The binder covers a surface of 2-oxo-4-hydroxy-4-carboxy-5-ureidoimidazoline decarboxylase from Hoyosella where the partly hydrophobic face of a helix meets a short strand and several arginine-bearing loops. Structures and outcomes here are computed predictions, not measurements.

Target sequence: MRFSSEVTVTRARLDAFNALPYDDAVAELHRCCSSRRWATSVAAARPYSSVNELLNGAQEAFTGLSDADYREGVAGHPRIGDRTATGHSSSEQAHVATAGRELIGELTRKNEQYEARFGFVYLVFAHGRRADELLAILNERLENEQPAEWHNACEELVKITLHRIRQLVSD

Starting minibinder, 69 residues: QKDMTFYELMMEYFAAEEKDIKAKYKNGELSKEEAEKKLAKLQSNKEKFKKAYKENGGDSISGFQEFLQ

A model of the two together, with the target as the first chain:
């Protein structure tokens, strides 16, 4: 059972978000998803009568986005595959192998493979999930055709965005 | 190990790297200055990862390689 003070803090944060100047609201939303059209659409539809109304409005705002808008949203997430890692290149692999280092190495290699194959970041809603589960999902998604995988990435963008909105108004 | 969260995996990575650097100093493979430089960089990367992870709500693993050595 939640304490009354926690419910009061959540409502106050929603009220504060609704009361932000437009440009400030867009900036907050842009940290949730880097699609400018999405951020401006959600900000323009304020005020929201509840957190659920905000989440519904945020989800609805994705239905109006073009493919380019989705790509802008996905591009707001950092990529691995084009970076040169000075400490973990294949020529500088660790001297002591542990299960954790092996899992990080495999995640790195598979993320690089994913980005090379599809041209965008491996985007996955990861909150609270196990590292081996995230690798298993990555291995499965590596086998998808390009259009199916783009659809998956867009769905994950929405999940990540809605989670970030919950944090914006509940924290 | 396979049942740990991604955050826990990264914390174990940083701990293992620290242990390796200290062992190399003790065994003479690294000078004091070399070991101190590597430990400082490692601690800096660890703190940057923790900050980034907290700020994105732990909701993505994208870009994690920038925090590896």
């Amino acid at each position: 059972m939640r304490f009354s003070s926690e419910v009061t803090v959540t409502r106050a944060r929603l009220d504060a978000f609704n009361a932000l100047p437009y440009d400030d609201a867009v900036a907050e939303l842009h940290r949730c998803c880097s699609s400018r059209r999405w951020a401006t659409s959600v900000a323009a539809a304020r005020p929201y009568s509840s957190v659920n109304e905000l989440l519904n409005g945020a989800q609805e705002a994705f239905t109006g986005l073009s493919d380019a808008d989705y790509r802008e949203g996905v591009a707001g997430h950092p990529r691995i595959g084009d970076r040169t890692a000075t400490g973990h290149s294949s020529s500088e692999q660790a001297h002591v192998a542990t299960a954790g280092r092996e899992l990080i190495g495999e995640l790195t290699r598979k993320n690089e493979q994913y980005e090379a194959r599809f041209g965008f970041v491996y985007l996955v809603f990861a909150h609270g999930r196990r590292a081996d589960e995230l690798l298993a999902i990555l291995n499965e998604r590596l086998e998808n055709e390009q259009p199916a995988e783009w659809h998956n990435a867009c769905e994950e963008l929405v999940k990540i965005t809605l989670h970030r909105i919950r944090q914006l108004v509940s924290d | 190990q396979k049942d740990m969260t991604f955050y826990e995996l990264m914390m174990e990575y940083f701990a293992a790297e620290e242990k390796d650097i200290k062992a190399k100093y003790k065994n003479g493979e690294l000078s004091k200055e070399e070991a101190e430089k590597k430990l400082a960089k490692l601690q800096s990367n660890k703190e940057k990862f923790k900050k980034a992870y907290k700020e994105n709500g732990g909701d993505s693993i994208s870009g994690f390689q920038e925090f590896l050595q």

Initially, the binder's first helix places F6, L9 and Y13 against the patch around target I104 and L107, while its E17 and D20 form salt bridges with target R101. A short binder strand hydrogen-bonds to the backbone of target A126 and H127, and the third helix covers target P78, I80 and T108. All mutations are in the binder, and each mutant is built from and compared with the template, the best design so far.

## Mutant 1

The A23E+K24A mutant has predicted binding on par with the template's. In the first helix, position 23 makes no lasting contact either way, and shortening K24 removes its packing against target H95. That contact appears dispensable, and the template is unchanged.

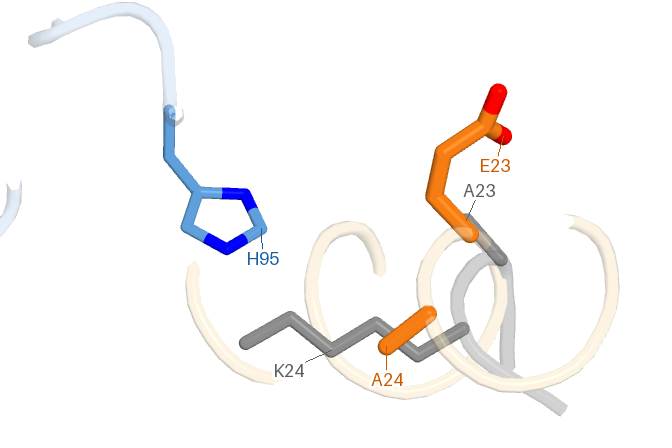
K24A and A23E with target H95, showing old side chains in gray, new ones in orange and target residues in blue. Only one of the repeated predictions is pictured each time, with dashes for its possible hydrogen bonds; the discussion ignores those that don't recur across predictions.

## Mutant 2

Set against the template, G63Y+Q69R shows inferior predicted binding. Third-helix Y63 rests on target P78 but lacks glycine's backbone hydrogen bond to it, and binder G57 and G58 lose their bonds to target H127. A new bond from terminal R69 to the backbone of target T86 apparently does not compensate.

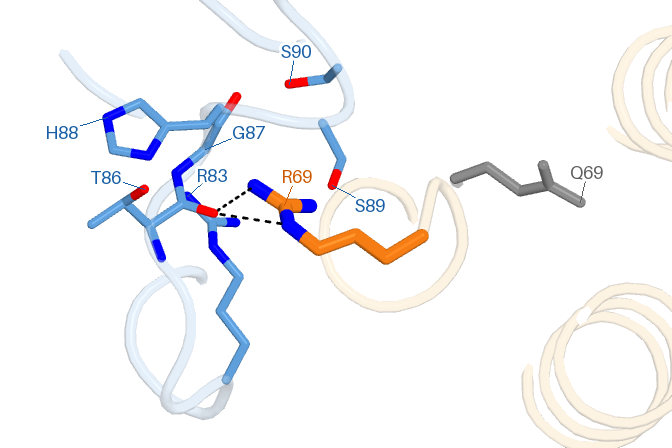
Q69R beside target T86, G87 and H88.

## Mutant 3

The D3E+F6Y mutant is expected to bind far less tightly than the template. Loop residue D3 originally grazes target R130 and D132, and F6 lies against target L107. The mutant cannot be placed reliably. A tyrosine hydroxyl may suit this hydrophobic site poorly, but neither mutation is isolated.

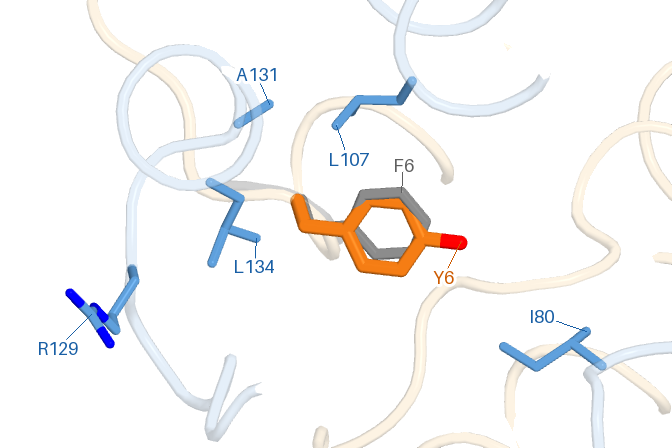
F6Y among target L107, R129, A131 and L134.

## Mutant 4

Incorporating E12D+Q65L is predicted to boost affinity, and this mutant becomes the template. Third-helix Q65 contacts target I80 and T108, whereas L65 contacts target I104 and T108, a plausible setting for a nonpolar side chain. First-helix D12 brushes target T98 and G100, where E12 has no stable contact. The binder also shifts: its F6 leaves target L107 for A126 and L134 and bonds to the backbone of target R129. Either mutation could be responsible.

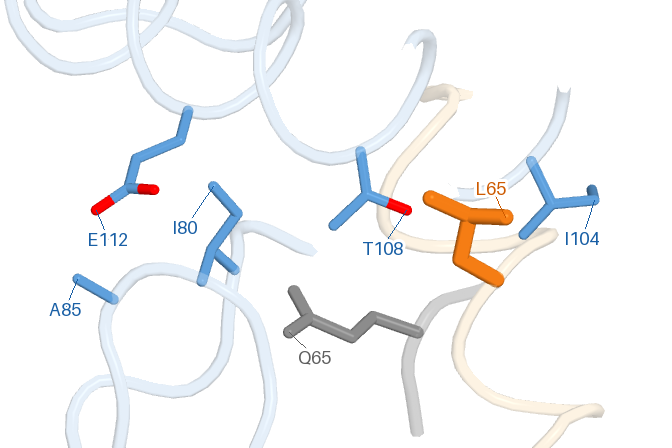
Q65L near target I80, I104 and T108.

## Mutant 5

Under E55Y+D59I, predicted affinity falls sharply. Strand residue D59 hydrogen-bonds to target H77 and, backbone to backbone, to V124, while I59 only leans on H77. Second-helix position 55 trades marginal contacts around target R164 for packing against target D171, and binder G57 loses its bond to target A126. Disruption of this polar network is a likely cause.

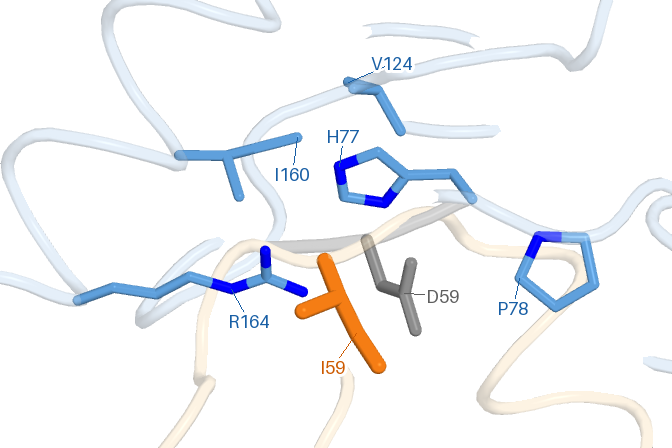
D59I near target H77, V124 and R164.

## Mutant 6

For K2E+M4D, modelled binding is far weaker than the template's. Both original loop residues use their backbones, K2 bonding to target R130 and M4 to target A131. Added acids might be repelled by target D132, but the mutant yields no dependable arrangement in which to check this.

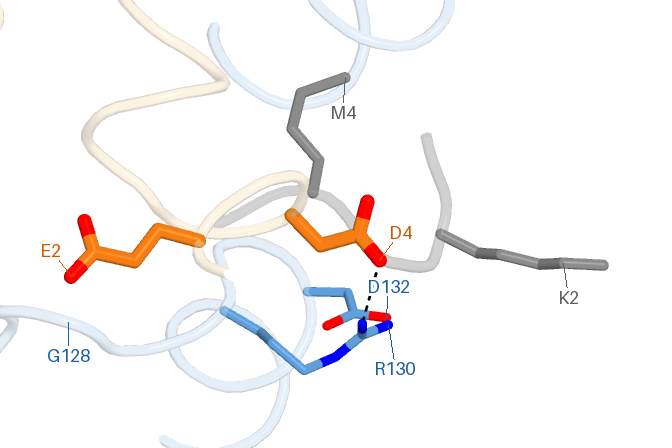
M4D and K2E with target G128, R130 and D132.

## Mutant 7

Compared with the template, L9E+E17A proves far inferior in predicted binding. In the first helix, E9 keeps leucine's contacts with target I104 and A131 but loses G100 and L103. A17 cannot form the salt bridge to target R101, and binder D20 loses its bridge too. Both the charge on a nonpolar patch and the lost ion pairs may contribute.

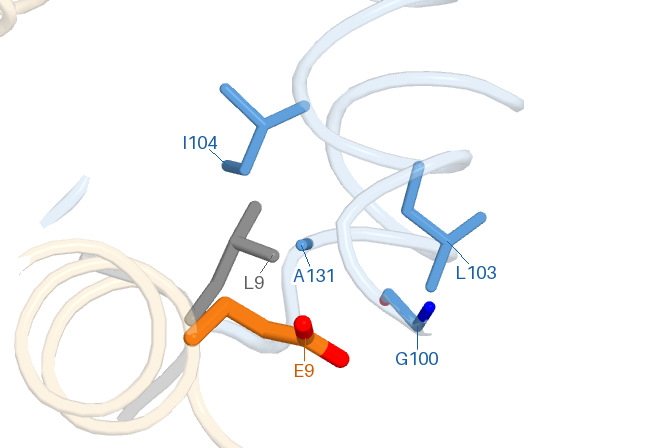
L9E among target G100, L103, I104 and A131.

## Mutant 8

Taken alone, G63E is expected to make binding much less tight. Glycine only skims target P78, whereas glutamate packs against it and pairs with target R164. However, binder F6 and G57 lose target A126, and binder Y53 loses target H127. Together with the tyrosine mutant, this suggests that a large side chain here disturbs neighbouring contacts.

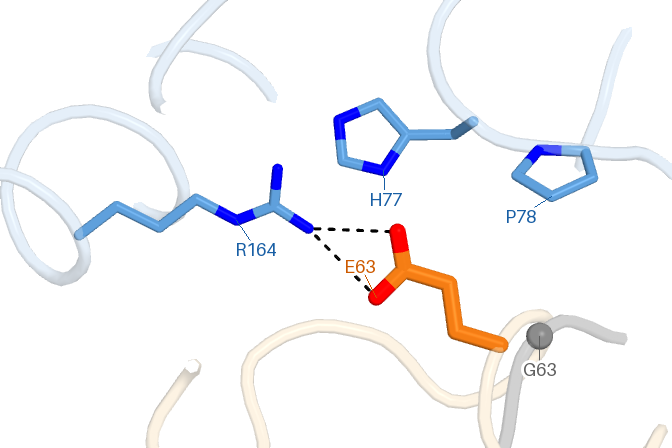
G63E beside target H77, P78 and R164.

## Mutant 9

Incorporating K2L+Y13S greatly reduces computed affinity. Position 2 exchanges its backbone bond to target R130 for packing against target A99. First-helix Y13 covers target R101 and I104, but serine hardly reaches I104, and binder D20 loses its salt bridge to R101. The missing aromatic cover may matter, although K2L could share the blame.

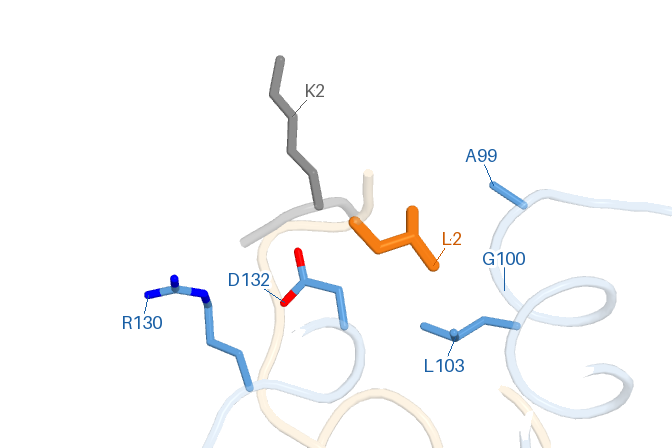
K2L near target A99, G100 and R130.

## Mutant 10

Under F6W, predicted affinity drops steeply. Phenylalanine sits against target A126 and L134 with a backbone bond to target R129, while the tryptophan mutant has no trustworthy placement. The larger ring may not fit the site.

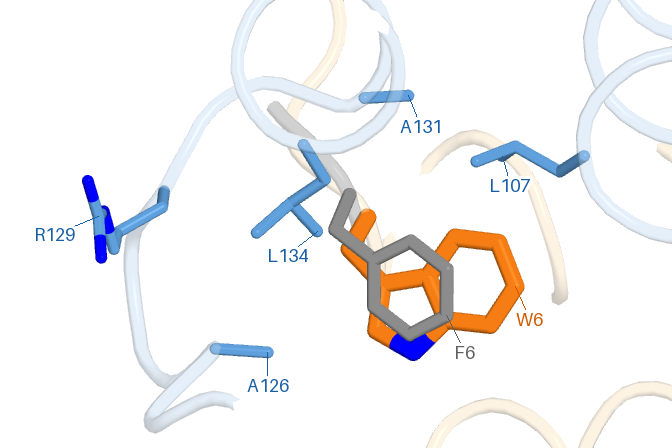
F6W among target A126, R129 and L134.

## Mutant 11

The L9A mutant has stronger predicted binding than the template and replaces it. Of leucine's contacts with target G100, L103, I104 and A131, alanine keeps only I104. The binder repositions, bringing its M4 onto target A99 and G100 and its F6 onto target I104, while giving up some contacts with target A126 to G128. A smaller side chain plausibly lets the first helix settle more favourably.

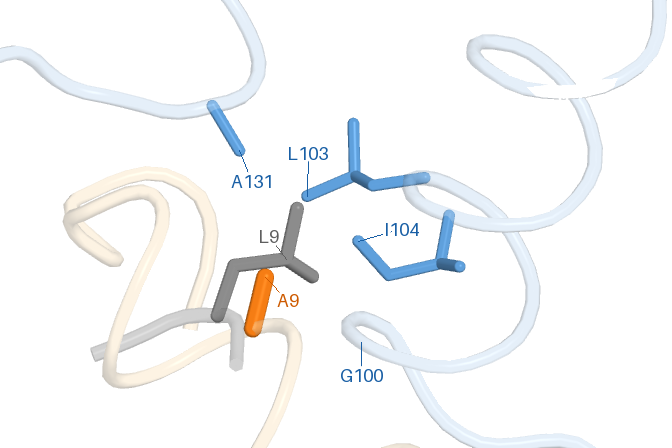
L9A facing target G100, L103, I104 and A131.

## Mutant 12

Set against the template, K19Y+E66Q is superior in modelled binding, and both mutations are carried forward. First-helix Y19 packs against target V96, which lysine only grazes, and third-helix Q66 lightly touches target P78 and A85, where glutamate has no lasting contact. Binder F6 regains target A126, and binder Y53 regains target H127 and G128. An aromatic ring suits valine's nonpolar surface, but its contribution is not isolated.

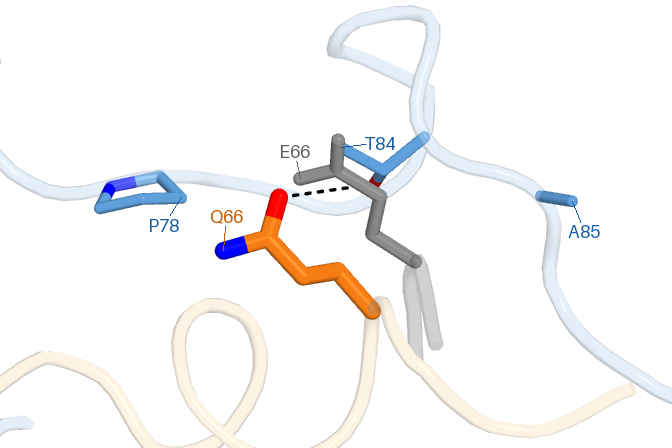
E66Q near target P78, T84 and A85.

## Mutant 13

On its own, F6L is expected to loosen binding. Leucine preserves the backbone bond to target R129 and the contact with L134, but not phenylalanine's packing against target I104, L107 and A126. Hydrophobicity alone seems insufficient without the ring's shape.

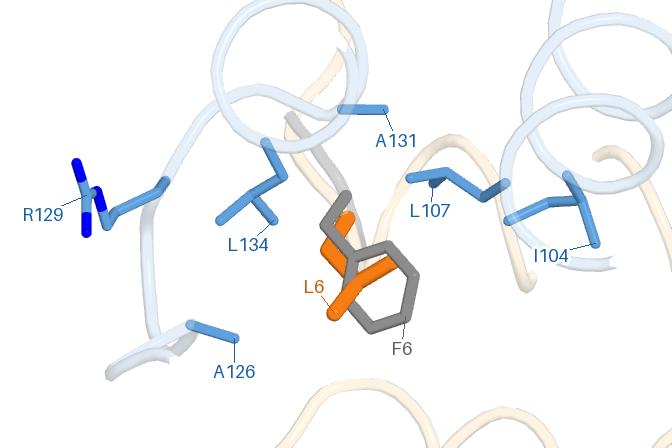
F6L among target I104, L107, A126 and L134.

## Mutant 14

Incorporating D3Y+Q66Y is predicted to cut affinity substantially. Y3 lies against target R130 without aspartate's salt bridge and backbone bond. Y66 engages more than glutamine does, packing against target R79 and bonding to target N111 and E115. The binder shifts, however, and its K2 and F6 lose their bonds to target R130 and R129. Release of that loop may outweigh the gains.

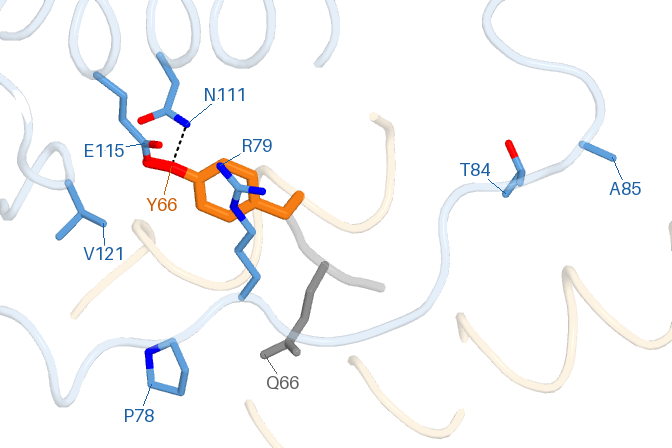
Q66Y beside target R79, N111 and E115.

## Mutant 15

Under Q1A+L68Q, computed affinity moves downward. Position 1 has no stable contact before or after. In the binder's tail, Q68 retains leucine's contact with target I104 and adds a hydrogen bond to target T108, but binder K2, F6 and Y13 lose contacts with target R130, A126 and R101, respectively. A polar amide may be a poorer partner for isoleucine, though the two mutations are not separated.

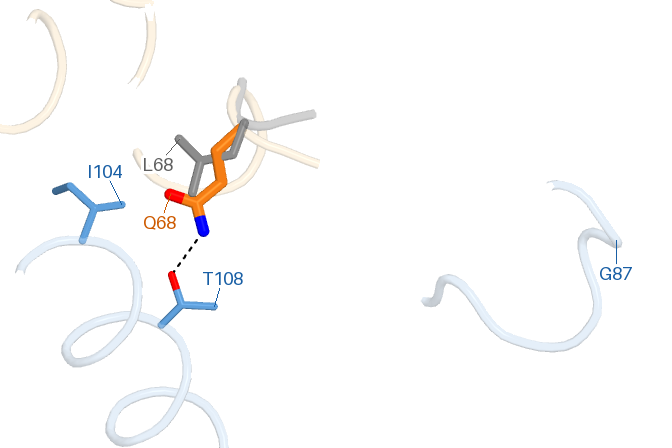
L68Q near target G87, I104 and T108.

## Mutant 16

For F6M, predicted binding is weaker than the template's. Methionine contacts target L107, A131 and L134, but lacks phenylalanine's packing against target I104 and A126 and its backbone bond to R129. A flexible chain probably fills this site less well than the rigid phenyl ring.

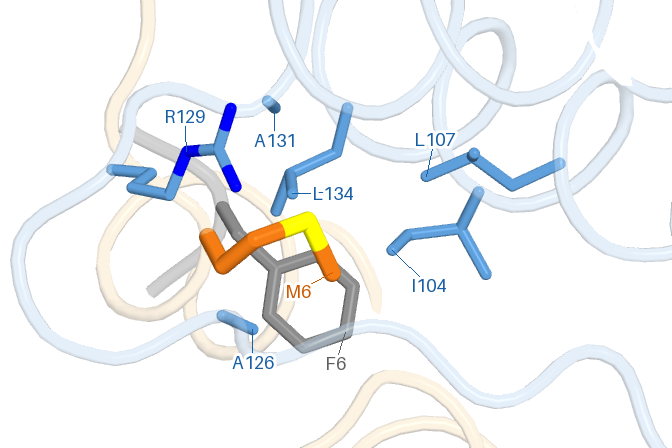
F6M among target L107, A131 and L134.

## Mutant 17

Compared with the template, Q69H is about equal in predicted binding, and the template stays. Terminal Q69 makes a backbone hydrogen bond with target H88, while histidine holds no persistent contact, suggesting that this bond contributes little.

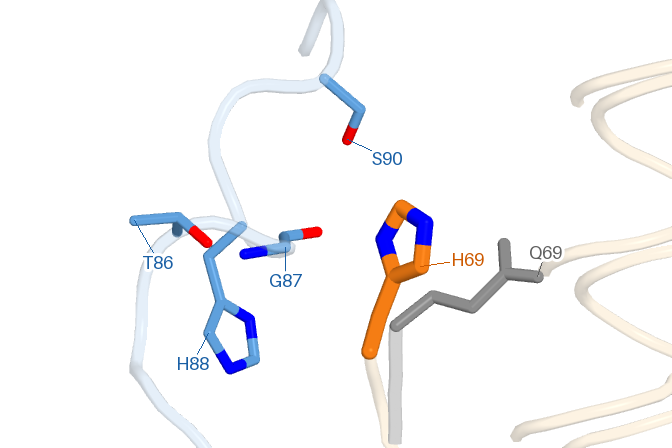
Q69H beside target T86, G87 and H88.

## The resulting design

The best design carries L9A+E12D+K19Y+Q65L+E66Q. Its predicted binding is far better than the starting design's, and its interface is modelled with confidence.

Final sequence: QKDMTFYEAMMDYFAAEEYDIKAKYKNGELSKEEAEKKLAKLQSNKEKFKKAYKENGGDSISGFLQFLQ

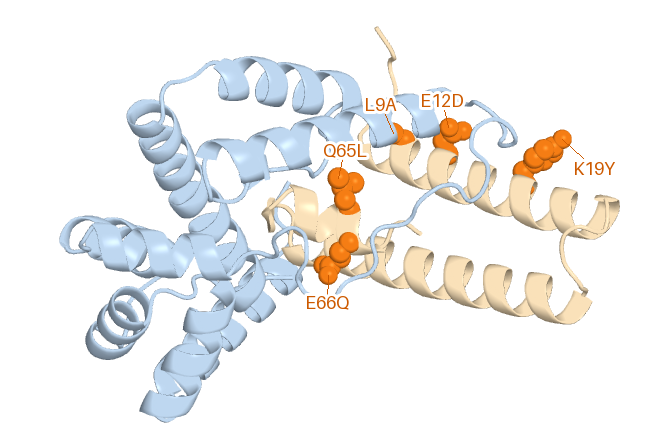
The final complex, with the target pale blue, the binder pale orange and side chains that differ from the start as orange spheres.

## What the predictions favour

The predictions favour hydrophobic cover around target I104 and L107, with phenylalanine at binder position 6. Leucine and methionine there are worse, and tryptophan is far worse, as is tyrosine in a double mutant. Nearby, alanine outperforms leucine at binder position 9 despite touching less of the target. Evidence from paired mutations also supports aromatic residues at binder positions 13 and 19 and leucines at 65 and 68.

Around this patch, the favoured design meets target arginines with acids: binder D3 pairs with R130, binder E17 and D20 with R101, and binder D59 with R164. Binder D12 hydrogen-bonds around target T98, while backbone bonds secure the binder's N-terminal segment to target R129 through A131 and its strand region to target Y122, V124 and A126.

Binder positions 23, 24 and 69 tolerate some change. The predictions argue against large side chains in place of binder G63 and, from double mutants only, against acids at binder positions 2, 4 and 9 or their removal from 3, 17 and 59. They also disfavour new polar contacts gained at the expense of the binder's hold on the target loop from A126 to R130.